How does a small protein hold on to a surface that is greasy in the middle and acidic around the edge? That is the problem posed by UPF0122 protein GT589_05385 from Peptoclostridium. Its binding site is mostly helical, with valines, leucines and aromatic rings forming a water-shy strip, and aspartates and glutamates crowding around it. A binder has to cover the strip with nonpolar side chains and answer the negative charges with positive ones, without putting either kind in the wrong place.

Every structure and every binding outcome discussed here is computed, not measured.

Target sequence: MDLDKVVEISVLYDFYGGLLTDKQRDVVNLYYNEDYSLSEISENLQISRQAVYDTLKRAVKILKEYECKLKLLEKLYARNDLVEEINEGLAQLGEMTENTGCSEMADLIQRLKDCCRELLK

Starting binder, a 91-residue minibinder: SGDLERLLSGIDRLLAEVRKPGYDAELVIRIIDETIAILDEPLAKQINPLYRFVYVALKKIRRRISEMSADEIIGYLEEAQKRLKEAIARQ

Backbone model:
């Protein structure tokens, strides 16, 4: 699906868009999130179609460069993978201790699962 | 979770309508808006490729509905449905 490339930039924009200029954010949002064409953005923002294209190209390069250097999104995904492994282990512990009737253990397992849920938000 | 099932329900409703000959575009737009609202509530802060794919696909359909064939729309919706079903199965 060709939308996967659009999704990539849209996710980078959510993470790094605050580091763009207002003009760059407007152009990226309209194009990648709202599916405006270059001509529609040109009309909406009252700049030339060439200026839209140049702004978009530069903004996307900046977003990719931030991720290339900082890898914050990559690190977040890696952390989420680890949290999911912990969550699976907690599910196994819950099953292994189910017949003990220990309410303190069940409460602790649930609290840890709640922590995982918060980290994955 | 509940959110994935709610999104899938929205996608299923969209597929059911778009597959009809001469489907009701205004109804499709309404269902899209209801489905996107799910993503704007508890999911808006998440950096999740699945939710982003659903969001982008629905926004594209909404904006371009008069220019897209039913087959194009169905293609996007079926891919979203597939990904949502896979995610639900992993829970």
């Amino acid at each position: 699906m060709d939308l996967d490339k659009v999704v990539e930039i849209s996710v980078l924009y959510d993470f790094y868009g605050g580091l763009l200029t207002d003009k760059q954010r407007d152009v990226v949002n309209l194009y990648y999130n709202e599916d405006y064409s270059l001509s529609e953005i040109s009309e909406n923002l009252q700049i030339s179609r060439q200026a839209v294209y140049d702004t978009l190209k530069r903004a996307v390069k900046i977003l990719k460069e931030y991720e290339c250097k900082l890898k914050l999104l990559e690190k977040l995904y890696a952390r989420n993978d680890l949290v999911e492994e912990i969550n699976e282990g907690l599910a196994q512990l819950g099953e292994m201790t189910e017949n003990t009737g220990c309410s303190e253990m069940a409460d602790l397992i649930q609290r840890l699962k709640d922590c995982c849920r918060e980290l994955l938000k | 979770s509940g959110d994935l099932e709610r999104l899938l329900s929205g996608i299923d409703r969209l597929l059911a309508e778009v597959r009809k000959p001469g489907y009701d575009a205004e109804l499709v737009i309404r269902i899209i808006d209801e489905t996107i609202a799910i993503l704007d509530e508890p999911l808006a802060k998440q950096i999740n490729p699945l939710y982003r794919f659903v969001y982008v696909a629905l926004k594209k359909i909404r904006r371009r509905i008069s220019e897209m064939s039913a087959d194009e729309i169905i293609g996007y919706l079926e891919e979203a449905q597939k990904r949502l079903k896979e995610a639900i199965a992993r829970q």

How does the starting model approach the site? Mostly through its third helix. Binder residues Arg52, Phe53, Val56, Lys59, Lys60, Arg63 and Arg64 all lie along it and face the target. Ile47, in the loop just before, reaches target Val11, Phe15, Leu73 and Leu76. From the fourth helix, Tyr76 touches target Met1 and Leu3, while Arg83 pairs with target Asp4. This is the first running best, and each trial changes whichever design currently holds that place.

Trial 1. What's the binding verdict on Val56Leu, in the middle of the binder's third helix?

Prediction: favorable, with stronger binding. Val56 packs on target Leu3 and Val6. Leu56 packs on Val6, Val7 and Asn33 instead, and nearby Arg52 gains a hydrogen bond to the backbone of Ser10. Leucine is larger than valine and just as nonpolar, so the likely reason is better cover over the target's valines. Leu56 is carried forward.

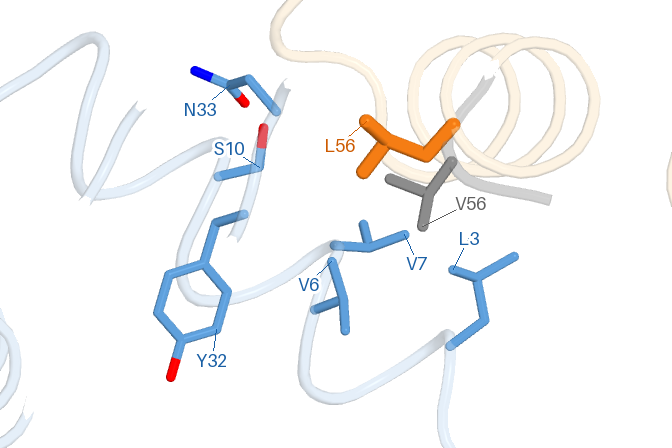
Val56Leu on the binder, with the old side chain gray, the new one orange and target residues including Val6, Val7 and Asn33 in blue. Here and below, any dashes link polar atoms that lie close in one sampled model; the text goes by what most predictions agree on, which may be fewer bonds.

Trial 2. For binding to the target, is the Arg52Gln/Tyr76Leu variant an upgrade or a downgrade?

Prediction: neither; a sideways move. Arg52 packs on target Val7, Ser10 and Val11, hydrogen-bonds to Ser10 and forms a salt bridge with Asp14. Gln52 keeps hydrogen bonds to Ser10 and Asp14 and still packs on Val11. On the fourth helix, Tyr76 loses its packing on Met1, and Leu76 only grazes Leu3. Glutamine is uncharged but polar, which may be how it keeps part of arginine's role. The running best stays as it is.

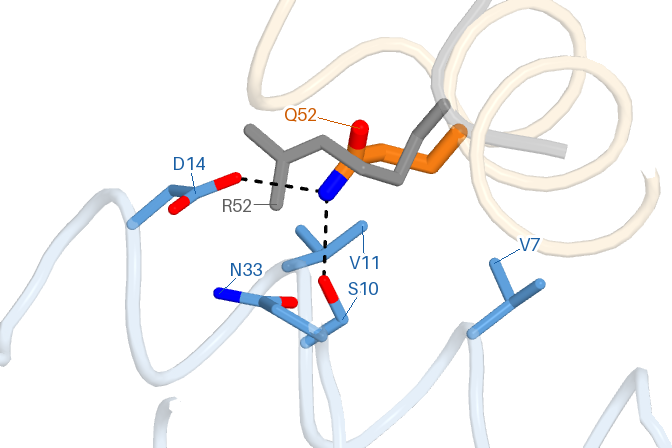
Arg52Gln on the binder's third helix, near target Val7, Ser10, Val11 and Asp14.

Trial 3. Rate Phe53Glu, on the third helix, as positive, negative, or null for affinity.

Prediction: negative, most likely, and by a large margin. Phe53 packs on target Leu3 and Val7. Glu53 keeps only Leu3 and sits close to Asp4, another negative charge. Arg83 also loses its salt bridge with that same Asp4. The probable cause is a charged group replacing an aromatic one on a nonpolar patch, with like charges side by side. Phe53 stays in the running best.

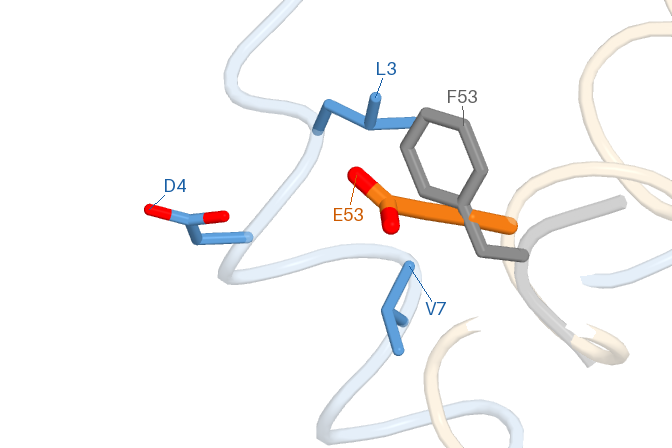
Phe53Glu on the binder, facing target Leu3, Asp4 and Val7.

Trial 4. Should I expect Lys45Glu/Lys85Arg, on the second and fourth helices, to leave binding to the target intact, or change it?

Prediction: change it, for the better. Neither position has a steady contact with the target, before or after. The differences appear elsewhere: Gln46 now packs on target Lys121, Ile47 on Asp14 and Pro49 on Leu76, while Arg52 loses its hydrogen bond to the backbone of Ser10. These shifts don't clearly explain the gain, and the two mutations can't be told apart. Both are carried forward.

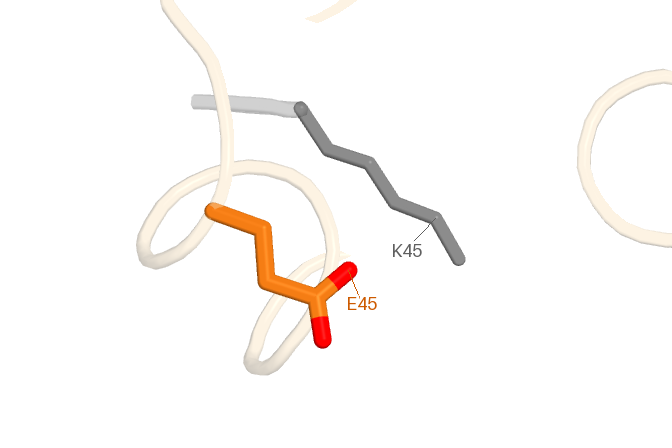
Lys45Glu on the binder's second helix, with the old binder laid onto the new pose and no target residue close enough to draw.

Trial 5. True or false: the Ile47Asn variant binds the target less tightly than the running best does.

Prediction: true, it binds less tightly. Loop residue Ile47 packs on target Asp14 and Phe15; Asn47 keeps only Phe15. Pro49 also loses its packing on Leu76, and Arg90 its packing on Glu84. Asparagine is polar, so it is presumably a poorer partner for the nonpolar surface here. Ile47 is kept.

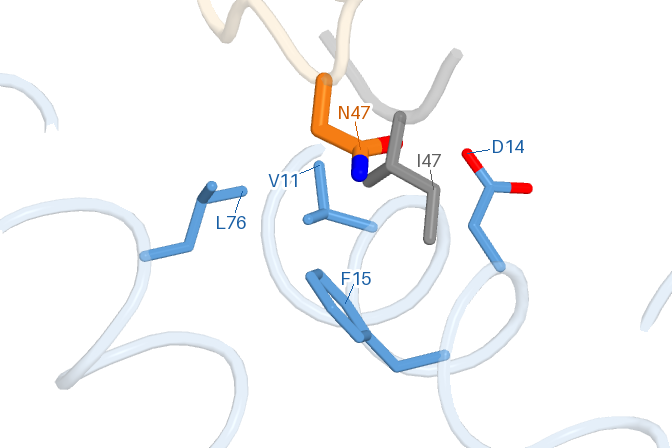
Ile47Asn in the binder's loop, near target Val11, Asp14, Phe15 and Leu76.

Trial 6. What's the binding verdict on Arg63Val, toward the far end of the third helix?

Prediction: unfavorable, with weaker binding. Arg63 packs on target Asp35 and Tyr36 and forms a salt bridge with Glu40. Val63 makes only slight contact with Glu34 and Asp35. Arg52 regains a hydrogen bond to the backbone of Ser10 and Lys59 packs on Glu34, yet the variant still falls short. Valine is short and uncharged, so it can't replace the ion pair, which probably accounts for the loss. The running best keeps Arg63.

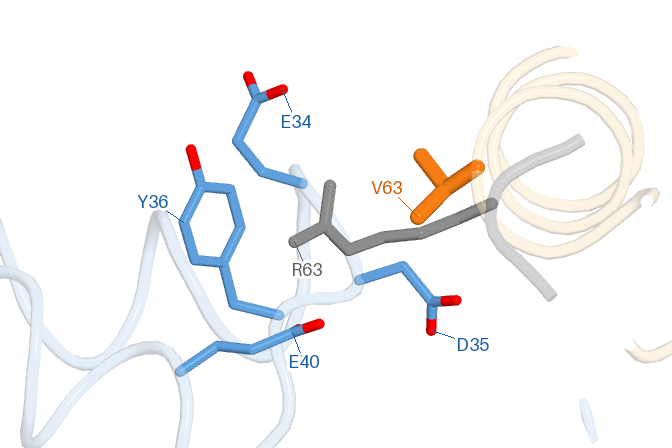
Arg63Val on the binder, beside target Glu34, Asp35, Tyr36 and Glu40.

Trial 7. For binding to the target, is the Lys60Tyr variant an upgrade or a downgrade?

Prediction: a downgrade. Lys60 packs on target Asp35 and forms a salt bridge with it. Tyr60 leaves Asp35 and packs on Met1. Around it, Arg63 picks up a hydrogen bond to the backbone of Asp35, but Arg64 loses its own there, along with its salt bridge to Glu40. Tyrosine carries no positive charge to offer Asp35, a plausible reason for the drop. Lys60 remains.

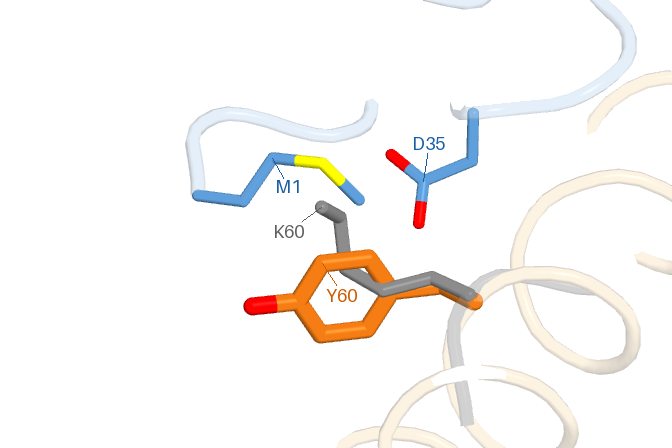
Lys60Tyr on the binder's third helix, with target Met1 and Asp35.

Trial 8. Rate Ile47Asp/Arg64Met as positive, negative, or null for affinity.

Prediction: negative, most likely, and strongly so. Asp47 still packs on target Asp14 and Phe15, but now sets a negative charge close to Asp14's. Met64 barely reaches Asp35, whereas Arg64 hydrogen-bonds to that residue's backbone and forms salt bridges with Asp35 and Glu40. Both changes plausibly worsen the charge balance against an acidic target, though the pair doesn't show how much each costs. The running best is unchanged.

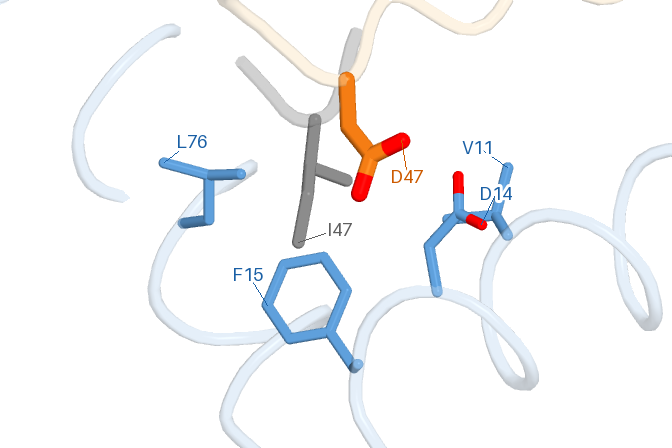
Ile47Asp in the binder's loop, near target Val11, Asp14, Phe15 and Leu76.

Trial 9. Should I expect Arg63Met/Arg90Val to leave binding to the target intact, or change it?

Prediction: change it, for the worse. Met63 holds on to Tyr36 but gives up Asp35 and the salt bridge with Glu40. On the fourth helix, Val90 still packs on target Glu84 without the salt bridge Arg90 makes there. Two positive charges vanish opposite two glutamates, which is the likely cost, but its division between the positions is unknown. Both arginines stay.

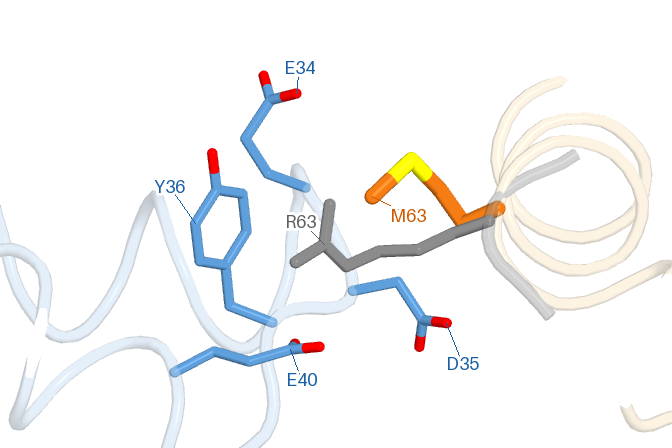
Arg63Met on the binder, beside target Glu34, Asp35, Tyr36 and Glu40.

Trial 10. True or false: the Leu56Pro/Arg63Trp variant binds the target less tightly than the running best does.

Prediction: true, it binds far less tightly. The model gives no reliable placement for this variant, so there are no new contacts to read. What is at stake is Leu56's packing on target Val6, Val7 and Asn33, and Arg63's contacts with Asp35, Tyr36 and Glu40. Proline commonly disrupts the middle of a helix, which may contribute, but tryptophan's share can't be separated. Neither mutation is kept.

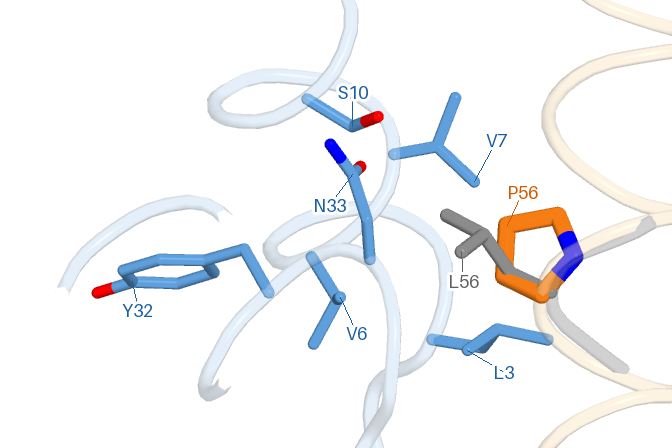
Leu56Pro on the binder, laid onto the earlier design's pose near target Val6, Val7 and Asn33.

Trial 11. What's the binding verdict on Arg63Phe/Arg90Lys?

Prediction: unfavorable, with much weaker binding. Neither new side chain keeps a steady contact with the target. Arg63's links to Asp35, Tyr36 and Glu40 disappear, and so do Arg90's packing and salt bridge at Glu84. Lysine keeps the positive charge at position 90, while phenylalanine removes it at 63, so lost charge at 63 is a reasonable suspect. This pair alone can't settle it. The running best stands.

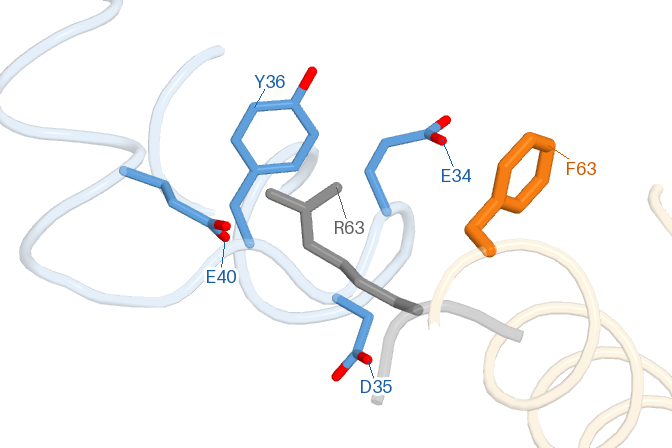
Arg63Phe from the paired variant, beside target Glu34, Asp35, Tyr36 and Glu40.

Trial 12. For binding to the target, is the Arg64Ala/Arg83Ile variant an upgrade or a downgrade?

Prediction: a downgrade, and a large one. Arg64 hydrogen-bonds to the backbone of target Asp35 and forms salt bridges with Asp35 and Glu40; Ala64 has no steady contact. Arg83 pairs with Asp4; Ile83 touches nothing steadily. Arg63 gains a hydrogen bond to the backbone of Asp35, but packing by Arg52, Lys60 and Tyr76 thins out. Losing two positive charges beside acidic residues probably matters, with each one's part unresolved. Both arginines are retained.

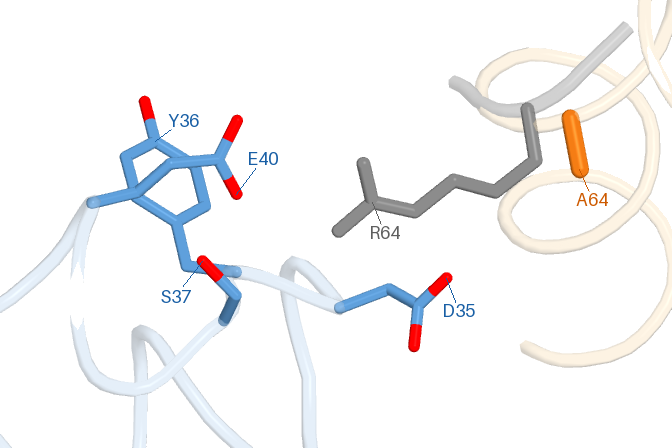
Arg64Ala on the binder's third helix, with target Asp35, Tyr36, Ser37 and Glu40.

Trial 13. Rate Arg63Phe, now on its own, as positive, negative, or null for affinity.

Prediction: negative, most likely, again by a wide margin. Phe63 has no steady contact with the target, and Lys60 loses its packing on Asp35 as well. Phenylalanine is bulky but can't form arginine's salt bridge with Glu40, the probable weakness. This single mutation is enough for a large predicted loss, although what Arg90Lys adds in the earlier pair is still unknown. Arg63 stays.

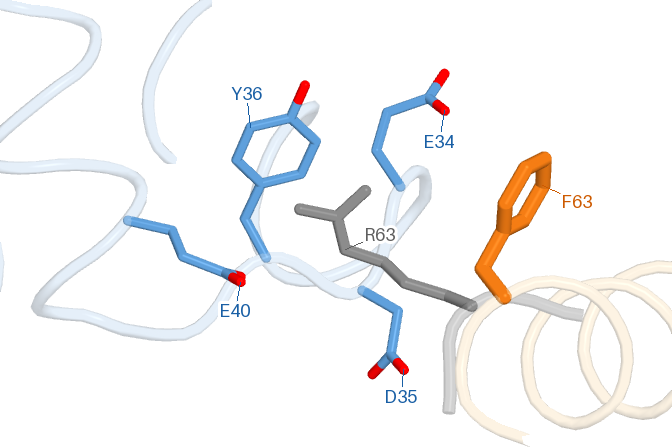
Arg63Phe as a single mutation, beside target Glu34, Asp35, Tyr36 and Glu40.

Trial 14. Should I expect Phe53Thr/Lys60His to leave binding to the target intact, or change it?

Prediction: change it, for the worse. Thr53 still packs on target Leu3 but loses Val7. His60 packs on Met1 and Asp35 and hydrogen-bonds to Asp35, in place of lysine's salt bridge. New hydrogen bonds from Arg63 to the backbone of Asp35, and from Tyr76 to the backbone of Met1, don't rescue the variant. Threonine's smaller, more polar side chain may cover the nonpolar patch less well, but the pair hides each mutation's share. The running best holds.

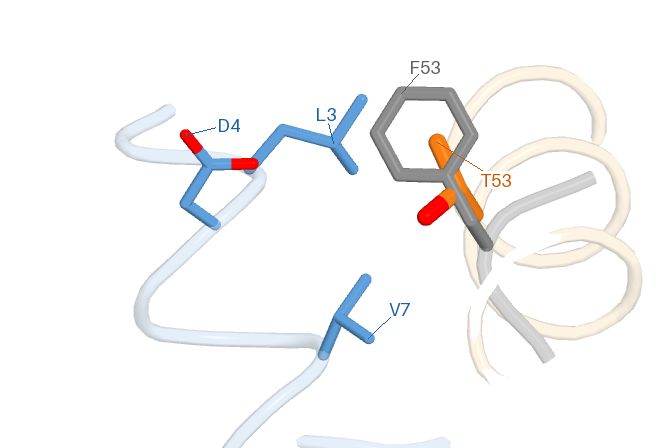
Phe53Thr on the binder, facing target Leu3, Asp4 and Val7.

Trial 15. True or false: the Pro42Val variant, changed on the second helix, binds the target less tightly than the running best does.

Prediction: false; it binds more tightly. Neither Pro42 nor Val42 has a steady contact with the target, and the one listed change is a loss, Arg52's hydrogen bond to Ser10. The contacts therefore don't explain the gain. Valine may simply suit a helix better than proline does, but that is a guess about the binder's own fold. Val42 is carried forward.

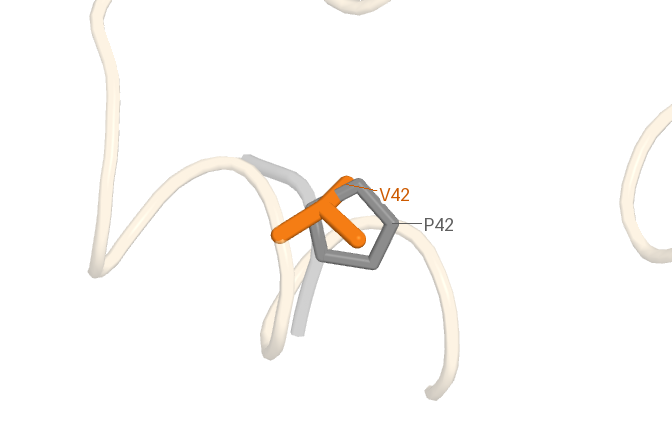
Pro42Val on the binder's second helix, with no target residue close enough to draw.

Trial 16. What's the binding verdict on Leu56Glu?

Prediction: unfavorable, with weaker binding. Glu56 still packs on target Val6 and Val7 and gains a hydrogen bond to Ser10, but it loses Asn33. The extra hydrogen bond evidently doesn't compensate. A negative charge set against two valines is the likely problem. Leu56 remains in the running best.

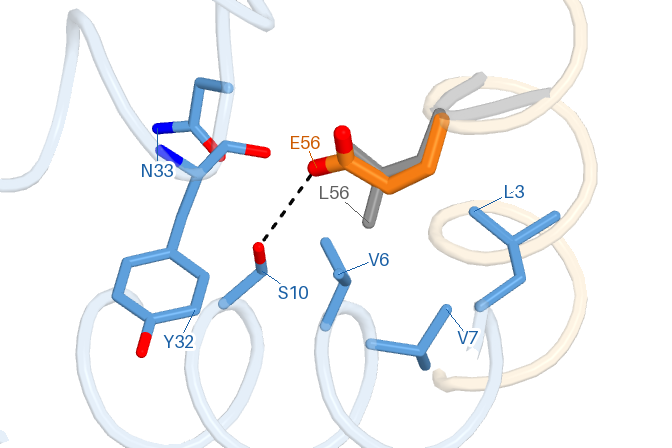
Leu56Glu on the binder, near target Val6, Val7, Ser10 and Asn33.

Trial 17. For binding to the target, is the Pro49Lys/Leu56Phe variant an upgrade or a downgrade?

Prediction: a downgrade. Pro49, at the start of the third helix, packs on target Val11, Leu76 and Tyr77; Lys49 packs on Val7 and Tyr77. Phe56 keeps all of Leu56's partners and adds Ser10, while Phe53 loses Val7. Lysine's charge may sit poorly on a nonpolar patch, but the loss can't be assigned to either mutation. Pro49 and Leu56 stay.

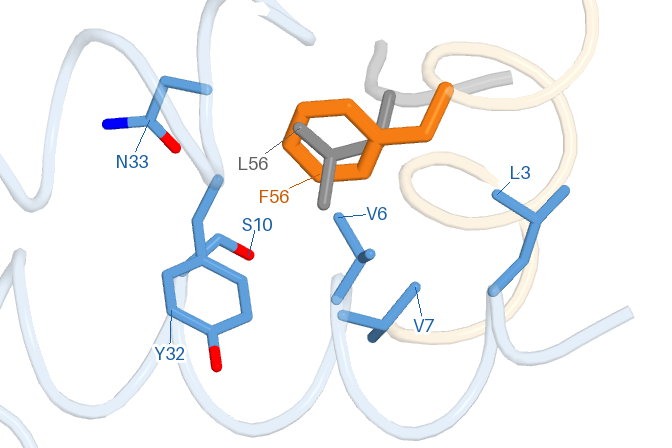
Leu56Phe on the binder, near target Val6, Val7, Ser10 and Asn33.

So which design finishes as the overall best? It is the one carrying Val56Leu, Lys45Glu, Lys85Arg and Pro42Val, predicted to bind far better than the start, with a confidently modelled interface.

Final binder: SGDLERLLSGIDRLLAEVRKPGYDAELVIRIIDETIAILDEVLAEQINPLYRFVYLALKKIRRRISEMSADEIIGYLEEAQKRLREAIARQ

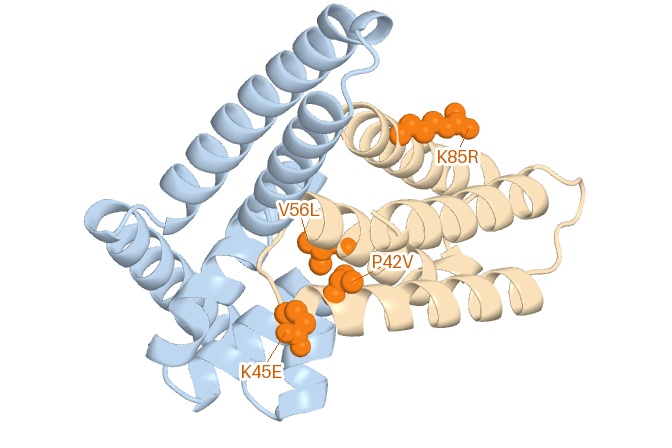
The whole final complex, target pale blue and binder pale orange, with side chains that differ from the start shown as orange spheres.

What, then, does this target want from a binder? Along the nonpolar strip, the predictions favor Leu56 over valine or glutamate, and Phe53 over glutamate. Ile47 is preferred to asparagine. Phenylalanine at 56, threonine at 53 and aspartate at 47 also do worse, but only in pairs, so those verdicts are less certain.

Around the acidic rim, the predictions favor positive charge. Arg63 has the firmest case, since valine and phenylalanine each fail there alone. Lys60 beats tyrosine, its only single replacement. Arg64, Arg83 and Arg90 look useful through their salt bridges, but are tested only in company. Arg52 and Tyr76 seem more forgiving, since changing both together costs little.

What should be avoided? Negative charge on the nonpolar strip or beside the target's own acids, and uncharged side chains where an arginine or lysine meets an aspartate or glutamate. Positions away from the interface deserve attention too: the changes at 42, and at 45 and 85 together, are predicted to help without touching the target, for reasons the contacts leave open.